The binder covered a largely nonpolar patch on a GGDEF domain-containing protein from Burkholderiaceae, formed by the exposed face and edge of a β-sheet and the helices and loops around it.

Target sequence: GVGAVAGWPRMSCAAPRPITMMIDVDHFKAYNDHYGHPDGDAALQAVARCIQANLRRPGDLAARYGGEEFCVVLPGSDLDSANVVAETIRRAILVLNIPHARSASTALTVSIGAASGTPASSGEPRAATLTKAADAQLYRAKTSGRNRTMP

Starting minibinder, 69 residues: MSDEEEERQFREAVIILVEILLIKNRKKNKKKGKPVTIAEILYELLFPDPDVKKLILEVIEYYIEHRGQ

The predicted pose of the binder on its target:
């Protein structure tokens, strides 16, 4: 870092926006109903470890967002590179080959929605805008057949 | 690309993640009538290295003390 870089034109016009991804385990209620909650918890731990293993940069951040959802934030990224990361994660989870007797794909899968940062709407925090946008893409992934990344 | 720009991008990502988790946990804890704690947010993080964890803690402490939404 250089402390005297204030006023650099490239800093003001070239900053890429962070990407938010929302990841949801497909048919997870049915998984728990069939295999029991302890097996469901083990599956979520395996998914979490798989997400971790496929976030390669030190600044890539992930968290458990809900009961079957995970959130990923990628600094300095665009949607094209985010799609590569999301597809790597999705395919890595498929490769785990965790059986799911109540899924048509016979294996546990995830659906992923990604969104790029946009200017915050008046009165709405930036994180809420990003989450809402990523959730909309996740919904599209689920209604288009699951086991896929949107956009 | 400078180290300073990478640091700025990383800090921005941390702030966004903390805000995402704060908004979610505030909704959950509003039903229980409890404030969000630092421990709840830290428990949700996957695999933070020590330097990342320190920065996230600083951001969480700021937002919890100032009730940022």
């Amino acid at each position: 870092g250089v402390g005297a870089v204030a006023g650099w034109p490239r800093m003001s016009c070239a900053a890429p926006r962070p990407i938010t991804m929302m990841i949801d385990v497909d048919h997870f209620k049915a998984y728990n109903d069939h295999y029991g909650h302890p097996d469901g918890d083990a599956a979520l731990q395996a998914v979490a470890r798989c997400i971790q293993a496929n976030l390669r940069r030190p600044g890539d951040l992930a968290a458990r967002y809900g009961g079957e959802e995970f959130c990923v934030v990628l600094p300095g990224s665009d949607l094209d590179s985010a799609n590569v990361v999301a597809e790597t994660i999705r395919r890595a989870i498929l490769v785990l080959n965790i059986p799911h007797a109540r899924s048509a794909s016979t294996a546990l899968t995830v659906s992923i929605g990604a969104a790029s940062g946009t200017p915050a709407s008046s009165g709405e925090p930036r994180a809420a805008t990003l989450t809402k946008a990523a959730d909309a893409q996740l919904y599209r992934a689920k209604t288009s057949g699951r086991n896929r990344t949107m956009p | 690309m400078s180290d300073e720009e990478e640091e700025r991008q990383f800090r921005e990502a941390v702030i966004i993640l903390v805000e995402i988790l704060l908004i979610k946990n505030r909704k959950k804890n509003k039903k229980k009538g409890k404030p969000v704690t630092i421990a709840e947010i830290l428990y949700e993080l996957l695999f933070p290295d020590p330097d990342v964890k320190k920065l996230i803690l600083e951001v969480i402490e700021y937002y919890i003390e100032h009730r940022g939404q």

At the start, the binder's first helix laid I16, L17, I20 and L21 across the sheet, while its E44 and L46 formed backbone hydrogen bonds with target R64 and A62. All structures and outcomes here were computed by prediction, and none was measured in an experiment. Each mutant was built on the best design so far, the incumbent, and compared with it.

L45V+F47S outperformed the starting design in silico and became the incumbent. In the binder's loop, F47 had rested against target Q52, whereas S47 made a backbone hydrogen bond to it and binder P48 moved into contact. V45, like the leucine, only grazed target A62 and A63. A smaller, polar residue may have let the loop settle, though neither substitution was tested alone.

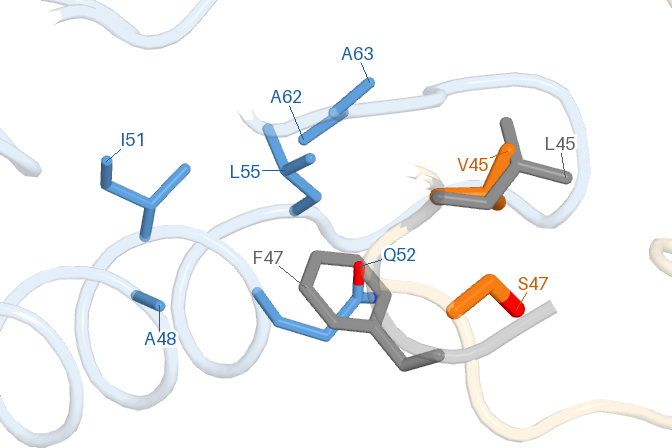
F47S and L45V near target Q52, A62 and A63, with old side chains gray, new ones orange and target residues blue. Throughout, dashed lines are the polar contacts of just the one model drawn; the text counts only contacts that most of the models share.

I23M+L46P made the modelled interaction much weaker. M23, on the first helix, reached beyond target A128 to A127 and T131. In the loop, however, P46 gave up leucine's seat among target A48, A62, A63 and F70, along with the hydrogen bond to A62. Proline has no backbone NH to donate, which probably contributed.

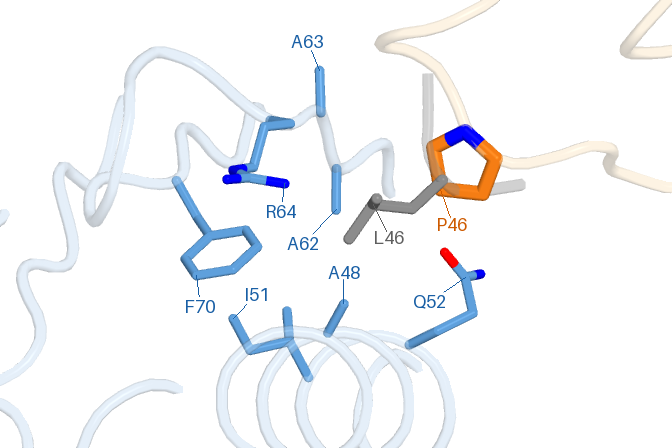
L46P beside target A48, A62, A63 and F70.

I16M+L46R underperformed heavily in silico. M16 traded target V73 for A127, while R46 lost the leucine's pocket and backbone bond and merely brushed target R64. A positive charge seemed poorly suited to a nonpolar recess beside another arginine.

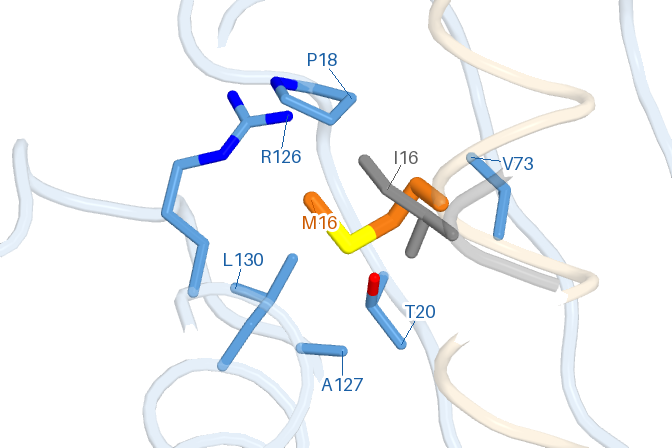
I16M among target P18, V73, R126, A127 and L130.

With R8D+V45W, the modelled interaction became far weaker. D8, on the first helix, lost a marginal contact with target A15. W45 gained one with target L61, but binder P48 left target Q52. The bulky indole may have disturbed the loop, although the change of charge could also have mattered.

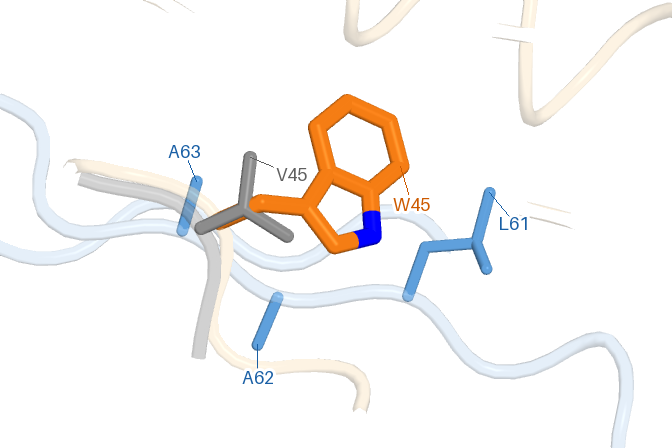
V45W next to target L61, A62 and A63.

L17T+L46H fell far below the incumbent in silico. Binder L17 had covered target L61, A63 and V73, and L46 had filled the neighbouring pocket. With both replaced by more polar residues, the binder could not be placed reliably, so the new contacts were unknown. Losing these hydrophobic anchors was a plausible cause.

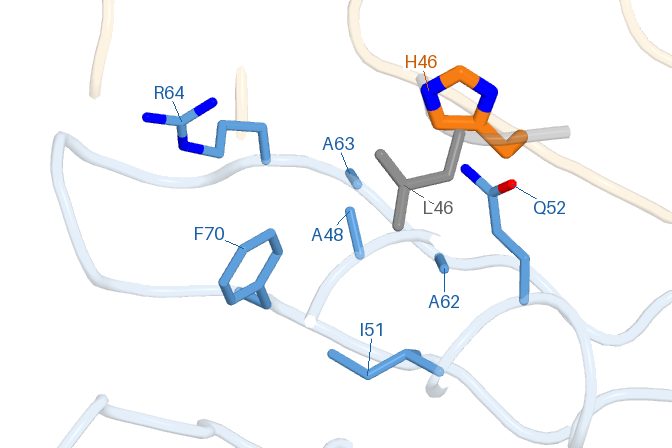
L46H with target A48, A62, A63 and F70.

I15E+I16L left the modelled interaction about the same and was not kept. On the first helix, E15 lost isoleucine's contact with target W8. L16 retained target P18, V73 and L130 and exchanged R126 for A127, suggesting that a similar aliphatic side chain could serve there.

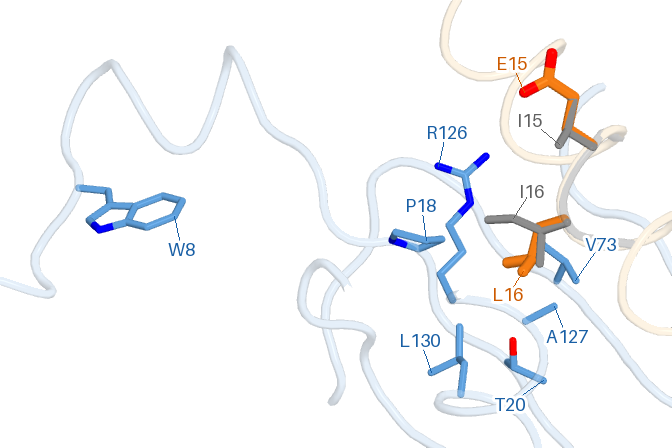
I16L and I15E near target W8, P18, V73 and L130.

E5Y+I23V underperformed in silico. Binder position 5 hardly reached target P16 with either side chain, while shortening I23 to valine removed its contact with target A128. That lost reach toward the flanking helix was the likelier explanation.

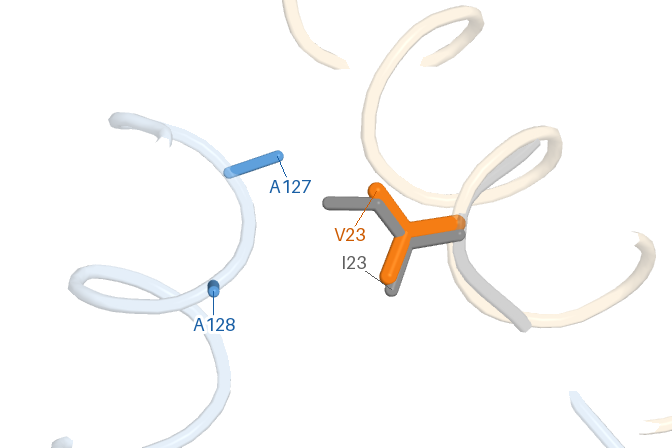
I23V opposite target A127 and A128.

E12F+V59A performed about level with the incumbent in silico and was set aside. F12 replaced the first helix's salt bridge to target R126 with broad packing that included target P9, M11 and P18. A59, on the third helix, still met target W8. Binder I16 and I23 lost target P18 and A128 respectively, so gains and losses may have cancelled.

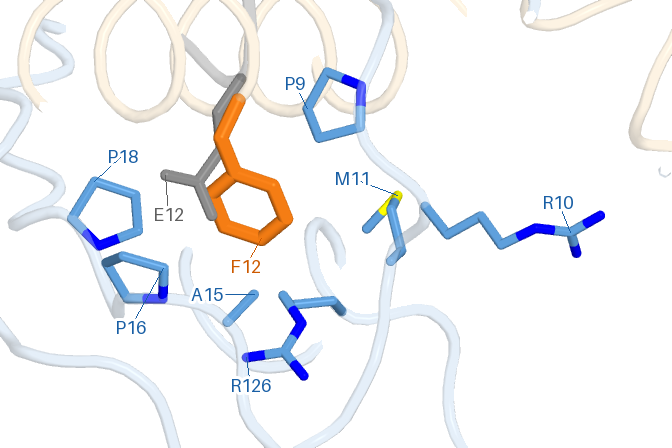
E12F among target P9, M11, P16, P18 and R126.

K24M+E44I weakened the modelled interaction sharply. M24 on the first helix kept a hydrogen bond to target Y65 and added target M22, and I44 on the second kept the backbone bond to target R64. These local contacts did not explain the drop. Elsewhere, binder L17 lost target A63 and L46 lost target F70, hinting that both leucines sat less well.

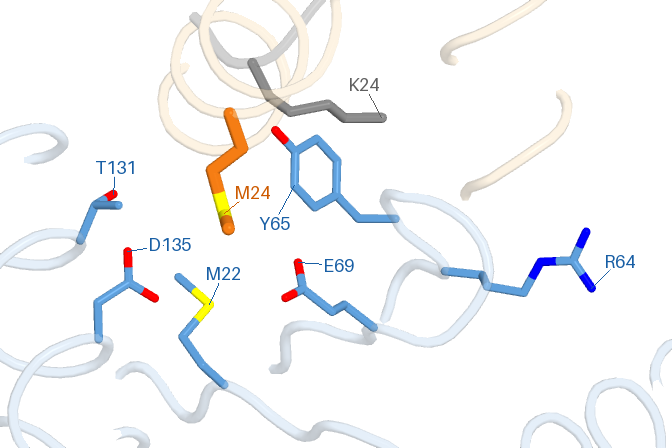
K24M near target M22 and Y65.

L21I+L46Y underperformed by a wide margin in silico. The β-branched I21 drew back from target A63. Y46 preserved the pocket contacts and backbone bond and added target R64, but binder S47 lost its bond to target Q52. Either an oversized ring in the pocket or poorer helix packing could have been responsible.

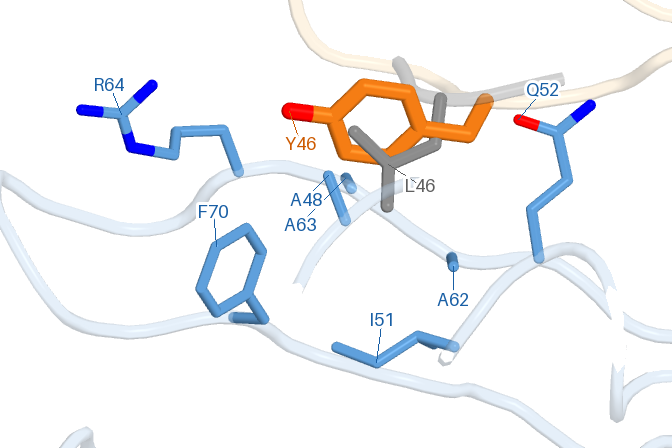
L46Y among target A48, A62, A63, R64 and F70.

L21E+V59F gave a much weaker modelled interaction. E21 still lay against target A63, and F59 extended from target W8 to M11. The contacts alone did not account for the result, but a carboxylate against an alanine methyl group would be expected to pay for shedding water.

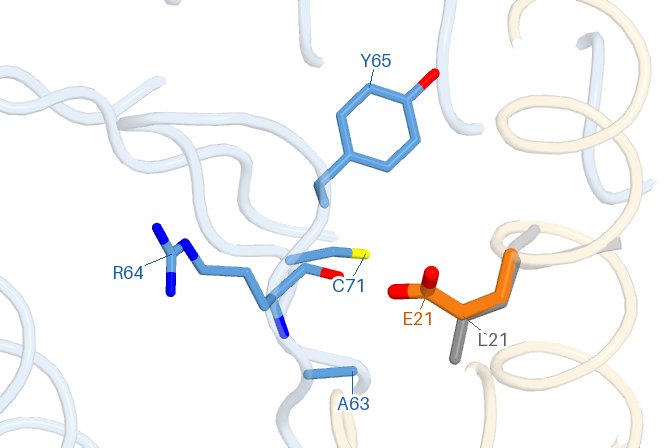
L21E beside target A63, Y65 and C71.

For E12F+L21Y, the result was a large step down in silico. F12 again gave up the salt bridge to target R126. Y21 moved from target A63 to Y65, and binder K24 exchanged its bond to the Y65 backbone for a salt bridge with target D135. Since E12F had been tolerated alongside V59A, suspicion fell on the larger residue at 21.

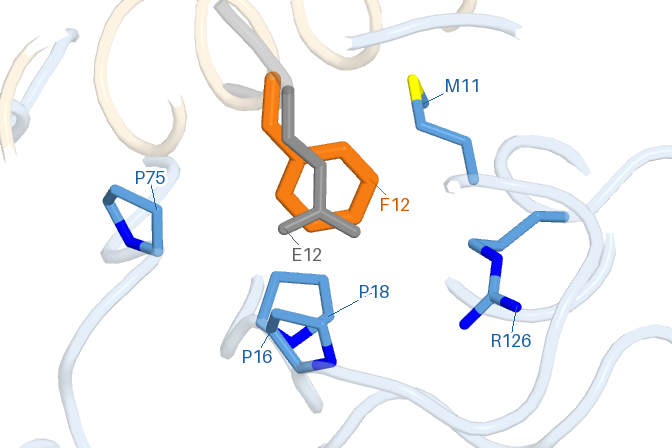
E12F near target M11, P18 and R126.

L17F+E44M made the modelled interaction stronger, and both substitutions joined L45V+F47S in the incumbent. F17 kept target L61, A63 and V73 and added A62. M44 retained the backbone bond to target R64 and also lay against Y65. The pose shifted, bringing binder I20 onto target C71 and costing K24 its hydrogen bond. Fuller nonpolar coverage of the sheet may have helped, but the credit could not be divided.

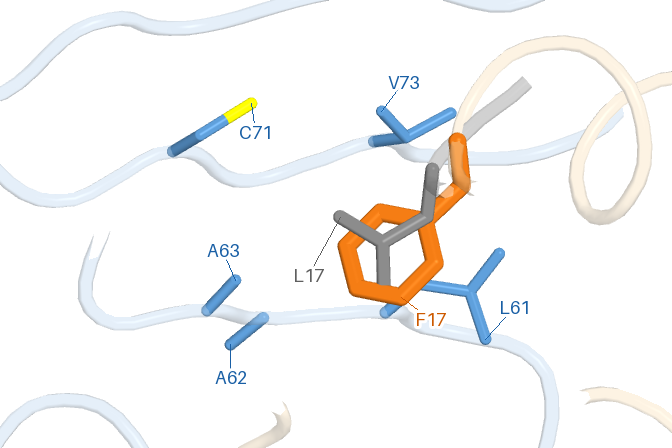
L17F over target L61, A62, A63 and V73.

A13M+M44R greatly underperformed the new incumbent in silico. On the first helix, A13 had touched only target P75, and M13 added P18. R44 kept the backbone bond but no longer lay against target Y65. The binder shifted and its V14 left target L61, perhaps because methionine needed more room than alanine.

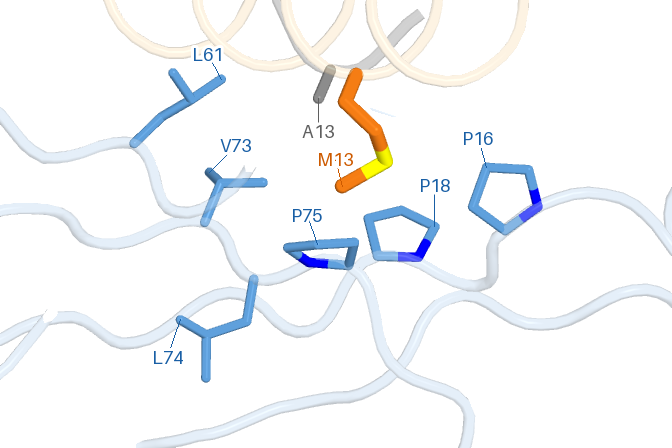
A13M beside target P18 and P75.

Q9L+M44R weakened the modelled interaction. L9, on the first helix, met target G76 just as glutamine had. R44 made hydrogen bonds to the backbone of target R64 and Y65 in place of methionine's packing, and these polar contacts apparently did not compensate.

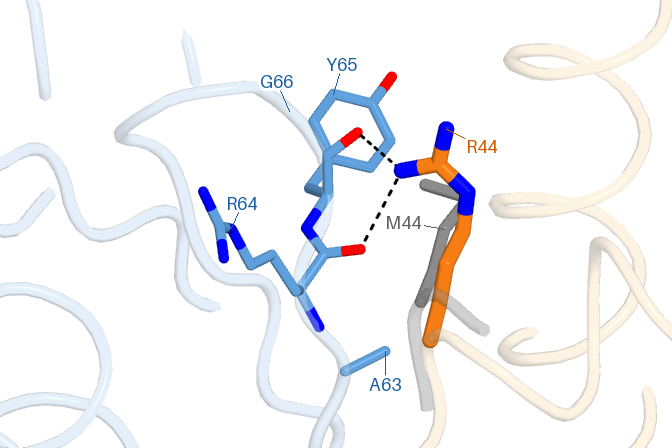
M44R alongside target R64 and Y65.

M44R+H66N also underperformed in silico. Binder position 66, on the third helix, had no lasting contact before or after, while R44 again replaced packing against target R64 and Y65 with hydrogen bonds. This pairing pointed most directly to arginine as the liability, possibly because it brought a positive charge close to target R64.

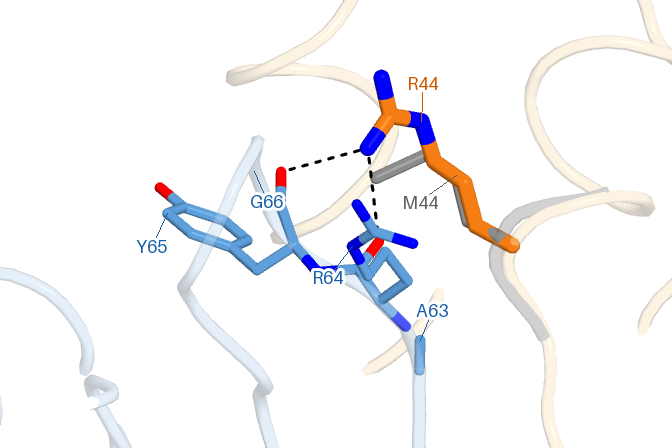
M44R with target A63, R64, Y65 and G66.

With A13M+I16L, the modelled interaction got weaker. M13 spread from target P75 to M11, P18, V73 and L74, and L16 added target A127 to P18. The pose shifted, however, and binder Q9, E12 and I20 lost target G76, P18 and C71 respectively. Because I16L had been tolerated in an earlier background, extra bulk at 13 was the more likely cause.

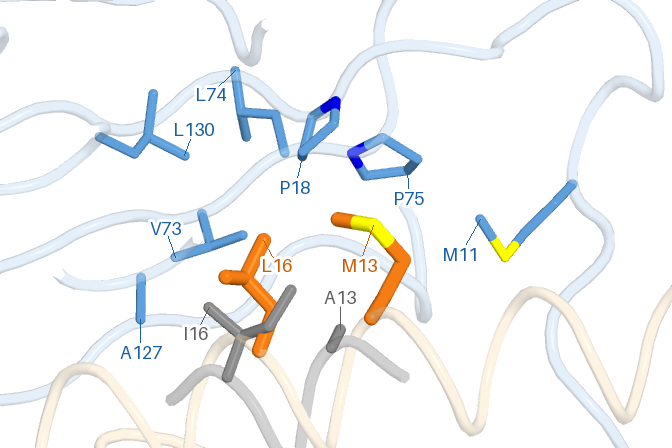
A13M and I16L among target M11, P18, V73, P75 and A127.

I16T+F17L underperformed severely in silico. T16 touched target V73 as well as P18, but placed a hydroxyl on a nonpolar surface, and the restored L17 lost target A62. As the binder shifted, its I20 and I23 lost target A127 and A128 respectively. This was consistent with a benefit from F17, although threonine could have caused much of the drop.

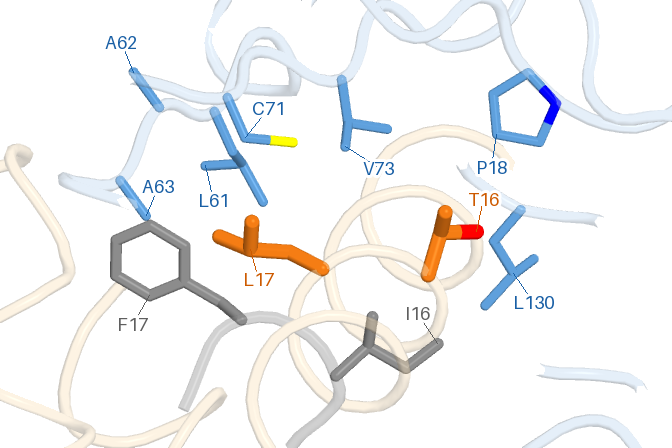
F17L and I16T near target P18, L61, A62, A63 and V73.

The best design overall carried L17F+E44M+L45V+F47S. It outperformed the start in silico, and its interface was predicted with confidence.

Final sequence: MSDEEEERQFREAVIIFVEILLIKNRKKNKKKGKPVTIAEILYMVLSPDPDVKKLILEVIEYYIEHRGQ

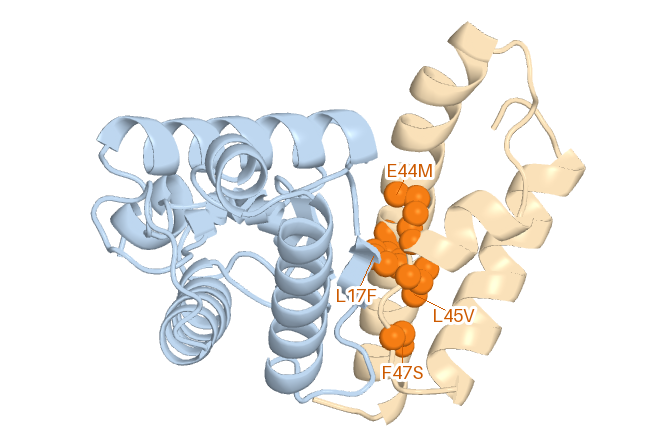
The whole final complex, with the target pale blue, the binder pale orange and side chains that differ from the start as orange spheres.

On this target, the predictions favored a hydrophobic helix face across the sheet, together with backbone hydrogen bonds from binder positions 44 and 46 to target R64 and A62. Because substitutions came in pairs, the preferences at single positions remained inferences. The favored core had phenylalanine at binder position 17 over target L61, A62, A63 and V73, leucine at 21 against target A63, methionine at 44 along target R64 and Y65, and leucine at 46 in the pocket by target A48 and F70. Around that core, the predictions favored a small residue at binder position 13, isoleucine or leucine at 16, enough length at 23 to reach target A128, and compact valine and serine at 45 and 47. They disfavored mutants that replaced binder L21 or L46, added bulk at 13 or 45, or put arginine at 44, even when those mutants gained new contacts.